The target is a PRC-barrel domain-containing protein from Acaryochloris, possibly a single domain of it.

Target sequence: MSTQEGALITYSSLLNRQVTNEAASERLGRVTQVWLNYQDHQVIGFTCRLGVLDNDPCTFPWDQIATLEAQRILVKTIPTPYQNVTTNLELERQIVVDTHITHEVWTSTGNFVGKISDCRIYPYSGMVMDYILTVRSLRRLTAQRFYLPPTSILSVGRGWMTVIDDFMQEIEPVSSELTLANFPTAELA

Starting minibinder sequence: MVDDNVYRLVKEGNYYVLKDSDDEIVMMFNSLSKMLEFLKRLGIEVEEEDGKTYLVENGERFELIVE

Predicted starting complex, target first:
């Protein structure tokens, strides 16, 4: 693990962050979509919108981030504007699943075991360290959560993932304190 | 009034489906023994007492209706 990456962030913590350019402090909107390549397990970009009526959102490749702050994303000066999601050829070359990680998790032999609820990301590279697998607990309002390494995932489709049959040997429990303490941005503001 | 402490095990075709009291699927396996292994890995044991079946998690019992 590279010490240059800083603290891990969650996919969900990126949503709704304010986006500004680095040089002029111009507000570019708030993150509405985060683009994840499930073949390489890497965040490749994000889209921000000024508001719900914004018909011309800005999409940035991940390498255009200058600084990731707890409450906002500062982007580098854009040398050539790619502000239309449908015309960004770099994003179109990759399999991208936006906005929500809600995939059902099935084993390769067809067993349903839980759902993906989030993932942890190395902030500078955008690489996924692991996904968060949520398995129902029997007690109300509780769940068991596990870090699921990308190497356990065999395939990803619309709303589902297939994992190796012996995935239980690859997962580790999530500490609830780590997840809550590091990510609620409203408490930091 | 649905009892949140009741679960159902239903055989649907080749699958064993564990459902909660709201009829939502908790897990679904094509082998009962594999489902029991998974439950045990999660810290959930199966107990039988007086003709009733229970799932036990951290010492708390949840009635399991086997259909």

All structures and binding outcomes here are computed predictions, with no affinity measurements behind them.

## Trial 1: Y15W and F62V

Taking the starting design as the reference, can you tell me whether Y15W and F62V improve the binder's affinity?

Prediction: No, affinity drops sharply, and the reference stays.

In the reference, binder Y15 only grazes target G110, while binder F62 rests against target L138 and R139. Valine may be too short to cover that patch, but the variant cannot be placed reliably, and neither replacement can be singled out.

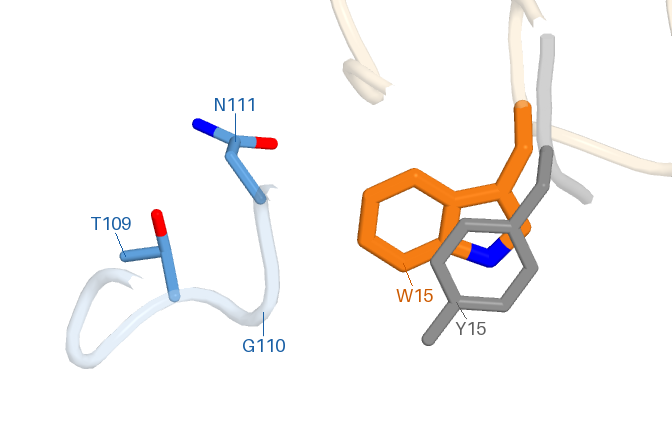
Y15W near target T109, G110 and N111, with the old side chain gray, the new one orange and target residues blue. Each close-up shows one of several predicted models, with close polar atoms joined by dashes; the description keeps to bonds found in a majority of the models.

## Trial 2: F29D and L55W

Would F29D and L55W be worth keeping in the binder?

Prediction: No, binding declines steeply.

Binder F29 lies against target N111 and V113, and binder L55 against target L138. Charge at the first site or bulk at the second could disrupt packing, though the variant's position is too uncertain to tell.

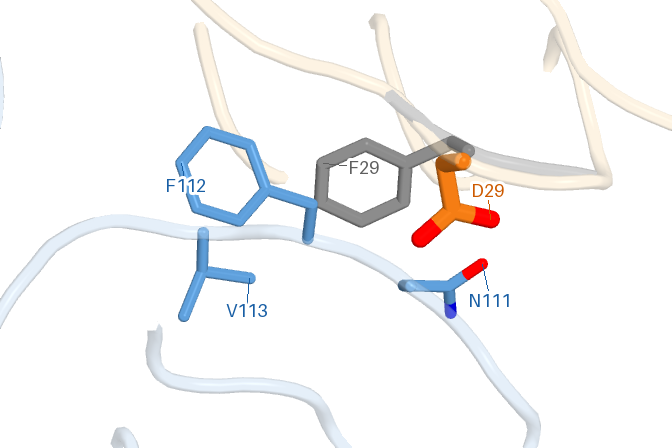
F29D, overlaid on the reference pose, with target N111, F112 and V113.

## Trial 3: V26T and F38L

What do V26T and F38L do to binding?

Prediction: They impair it, and the reference stays.

The binder's helical F38 spans target V113, V135, F167 and M168, whereas leucine reaches only M168. On the binder's third strand, T26 loosens valine's contact with target R136. New contacts elsewhere apparently cannot offset the lost hydrophobic packing.

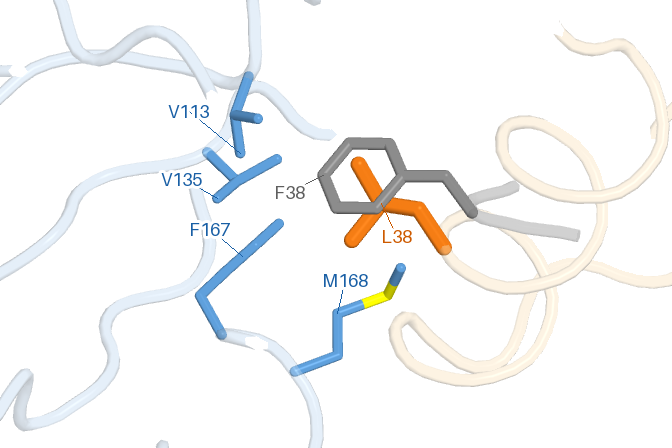
F38L with target V113, V135, F167 and M168.

## Trial 4: Y15T, N30G and F62Q

Do Y15T, N30G and F62Q raise affinity?

Prediction: No, affinity falls a long way, so we discard them.

Binder N30 hydrogen-bonds to target T109 and N111. Glycine may loosen this loop, while glutamine removes binder F62's ring and threonine shortens Y15. With no dependable model of the complex, the cause remains open.

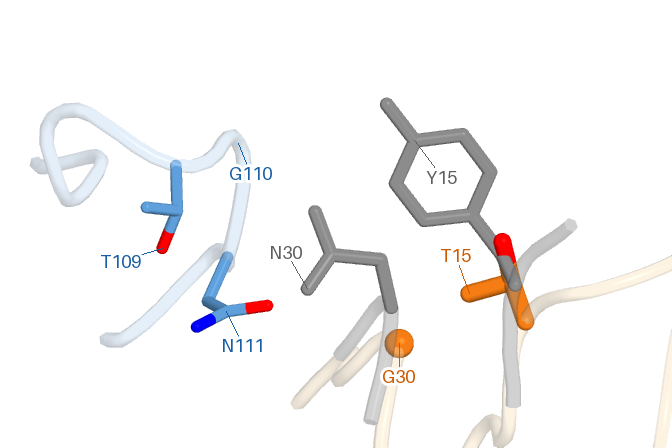
N30G and Y15T with target T109, G110 and N111.

## Trial 5: L42N and E60W

If we adopt L42N and E60W, are they worth keeping?

Prediction: No, binding declines severely.

The binder's helical L42 nestles against target V135, Q144 and F146, a largely greasy site that probably disfavors asparagine. Tryptophan also cannot form binder E60's salt bridge with target R139. Either could matter, and no reliable binding arrangement emerges.

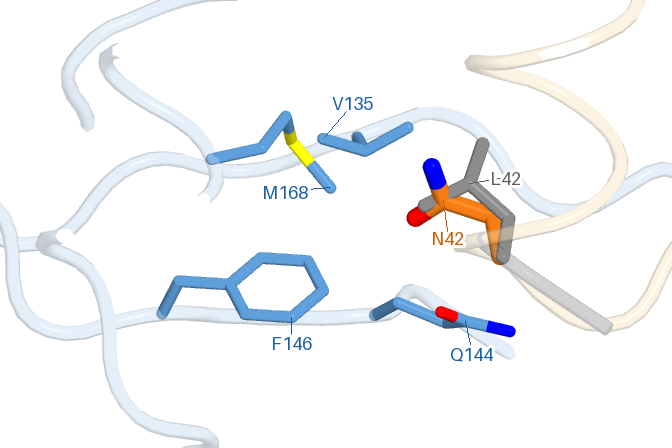
L42N with target V135, Q144, F146 and M168.

## Trial 6: F38M and L42F

How do F38M and L42F affect binding?

Prediction: They weaken it, and the reference stands.

Binder M38 keeps target F167 and M168 but misses V113 and V135. Binder F42 trades packing on target Q144 for M168, retaining its backbone hydrogen bond. Both remain hydrophobic, so shape seems to matter too.

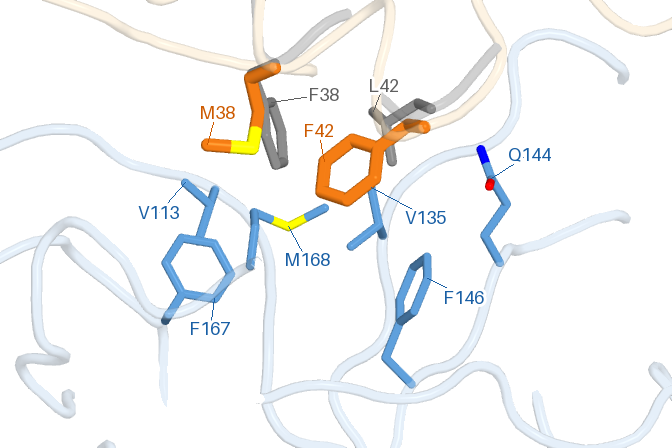
L42F and F38M with target V113, V135, Q144, F146, F167 and M168.

## Trial 7: Y7F and E57F

Can you say whether Y7F and E57F improve affinity?

Prediction: No, affinity drops heavily, and both are set aside.

From the binder's strands, Y7 hydrogen-bonds to the backbone of target L138, and E57 to that of L138 and R139. Phenylalanine side chains cannot make these bonds. F7 loses steady contact, and F57 lies against target Q144 instead, suggesting a lost hold on this loop.

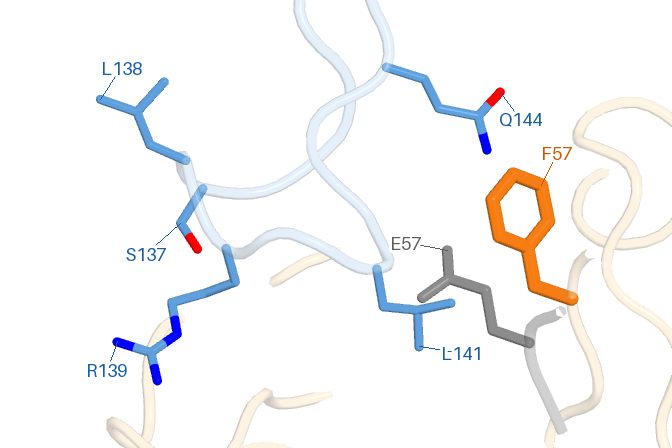
E57F with target S137, L138, R139, L141 and Q144.

## Trial 8: D4T, F38L and F62N

Would D4T, F38L and F62N be worth adopting?

Prediction: No, binding declines.

Binder T4 gives up the salt bridge to target R140, L38 misses target V113 and F167, and N62 only brushes target L138 and R139. A new salt bridge from binder K34 to target D166 seemingly cannot compensate.

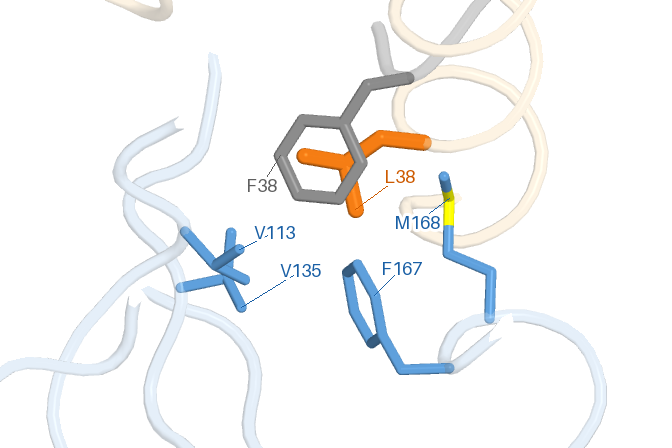
F38L with target V113, V135, F167 and M168.

## Trial 9: M27T and I44V

What do M27T and I44V do to binding?

Prediction: They leave it essentially unchanged, so the reference stays.

Where binder M27 skims target F112, threonine hydrogen-bonds to its backbone. Binder V44 meets target L138 as isoleucine does. An added hydrogen bond need not pay, perhaps because it replaces bonds to water.

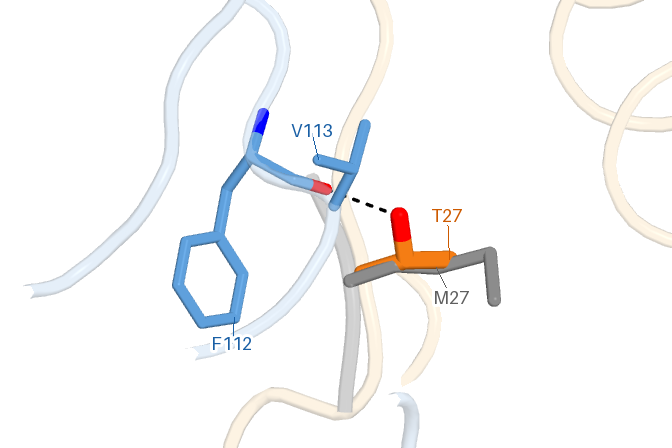
M27T with target F112 and V113.

## Trial 10: D22Y and N30D

Do D22Y and N30D improve affinity?

Prediction: Yes, affinity improves, and this variant becomes the reference.

Binder Y22 lightly touches target R140, where aspartate has no steady contact. Binder D30 keeps its backbone bond to target N111 but releases T109. Binder Y15 now bonds to the T109 backbone and packs against target G110, and binder E37 meets target M168. The gain may therefore be indirect.

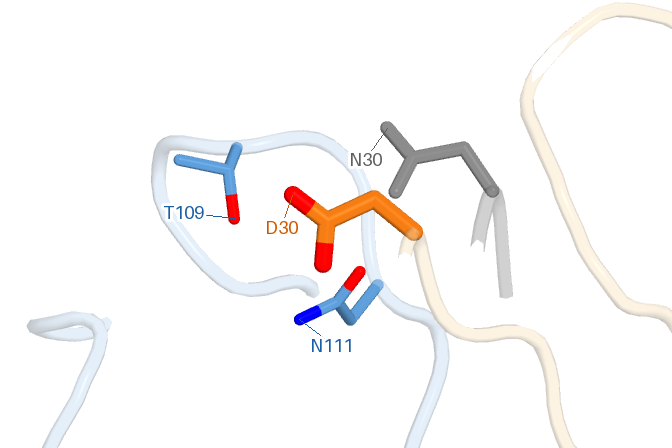
N30D with target T109 and N111.

## Trial 11: M28R and R41F

Would M28R and R41F be worth keeping?

Prediction: Yes, binding improves, and both join the reference.

Binder R28 preserves methionine's packing on target W106 and backbone pairing with F112, while adding a hydrogen bond to the G110 backbone. On the binder's helix, F41 exchanges arginine's bond to the target I171 backbone for packing against F146, M168 and I171. A ring plausibly suits that hydrophobic surface, though either replacement could supply the gain.

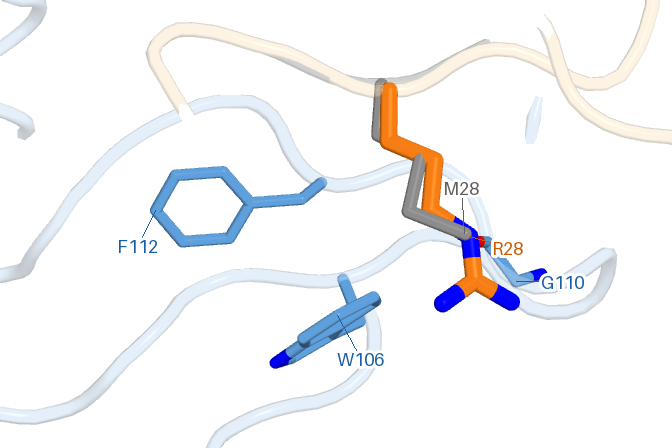
M28R with target W106, G110 and F112.

## Trial 12: R8Y and E48K

What effect do R8Y and E48K have on binding?

Prediction: They leave it about the same, and neither is kept.

Neither of these binder strand positions touches the target steadily, before or after, which probably explains the indifference.

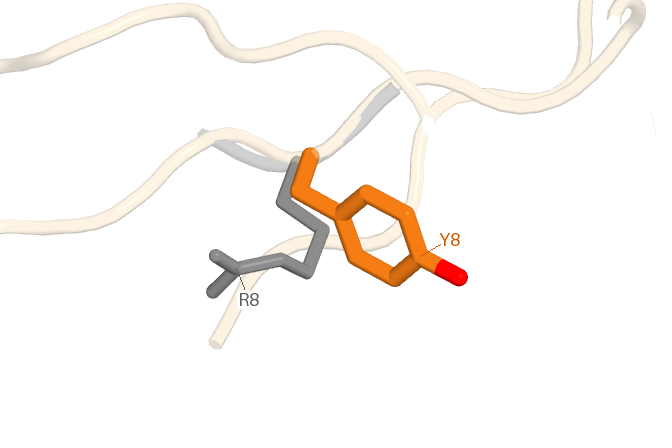
R8Y, with no target residue close enough to draw.

## Trial 13: N14E, F29K and S31E

Can you tell me whether N14E, F29K and S31E raise affinity?

Prediction: No, affinity drops sharply, and the reference stays.

Binder positions 14 and 31 remain without steady target contact. K29 touches target N111 as phenylalanine does, yet binder F38 loses target V113 and binder V26 loses target R136. The F29 ring may support neighboring packing.

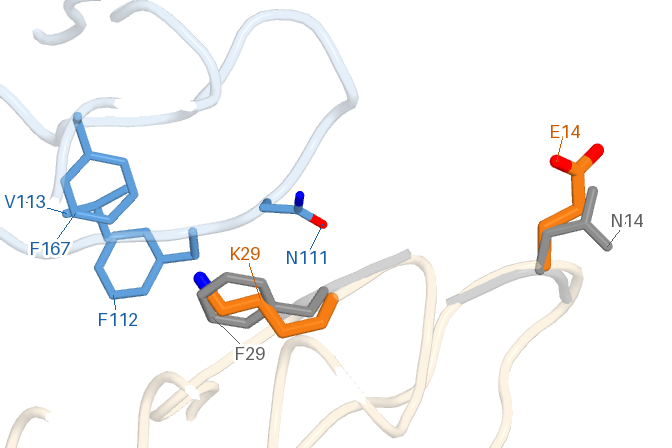
F29K and N14E with target N111, F112, V113 and F167.

## Trial 14: F29K and E48K

Would F29K and E48K together be worth adopting?

Prediction: No, binding declines steeply.

Binder K29 adds a hydrogen bond to the target F112 backbone, but binder F38 again loses target V113. Binder K48 makes no steady contact and is tolerated in trial 12, making F29K the likely cause.

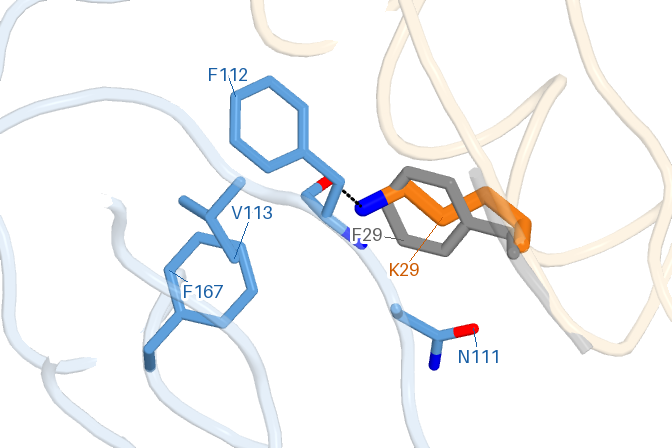
F29K with target N111, F112, V113 and F167.

## Trial 15: I25M, S31E and E47V

What do I25M, S31E and E47V do to binding?

Prediction: They enhance it, and all three enter the reference.

In a binder loop, I25 only grazes target F112, whereas the longer, flexible methionine settles against both W106 and F112. Binder positions 31 and 47 make no steady target contact either way, so I25M is the likeliest contributor, although it is not tested alone.

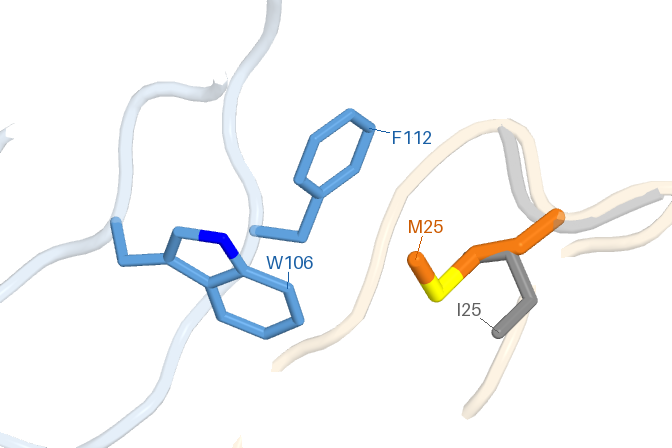
I25M with target W106 and F112.

## Trial 16: D4E and Y7F

Do D4E and Y7F improve affinity?

Prediction: No, affinity holds roughly steady, and the reference stays.

Binder E4 preserves the salt bridge to target R140. Binder F7 loses its hydrogen bond but still packs on target L138. The hydroxyl seems dispensable here, which points toward E57F in trial 7, although the surrounding sequence differs.

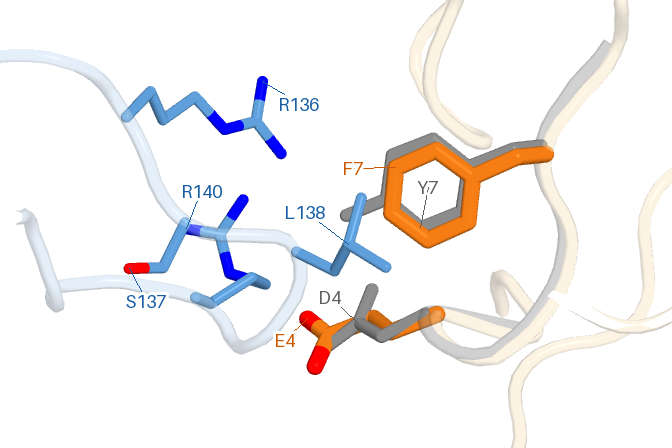
Y7F and D4E with target R136, S137, L138 and R140.

## What the predictions favor

The best design, from trial 15, carries D22Y, I25M, M28R, N30D, S31E, R41F and E47V. It has a confidently modelled interface and is predicted to bind far better than the start.

Final sequence: MVDDNVYRLVKEGNYYVLKDSYDEMVMRFDELSKMLEFLKFLGIEVVEEDGKTYLVENGERFELIVE

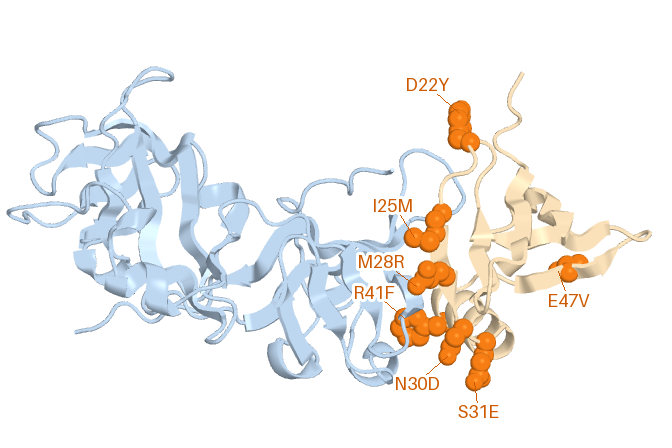
The final complex, with the target pale blue, the binder pale orange and the changed side chains as orange spheres.

The predictions favor binder F38, F41 and L42 covering the target's hydrophobic patch of V113, V135, F146, F167, M168 and I171. Along the target strand containing F112, they favor backbone pairing from binder R28, long side chains at 25 and 28 reaching target W106, and a ring at 29. Binder Y15 and D30 add hydrogen bonds to target T109 and N111.

Around target L138, the favored binder has nonpolar packing from positions 7, 44, 55 and 62, with E57 bonding to the loop's backbone. Acidic side chains at binder 4 and 20 pair with target R140 and R136.

The clearest thing to avoid is charge at binder 29. More tentatively, since the replacements come in combination, the predictions discourage losing the rings at 38 and 62, making 42 polar, or removing the carboxylate at 57.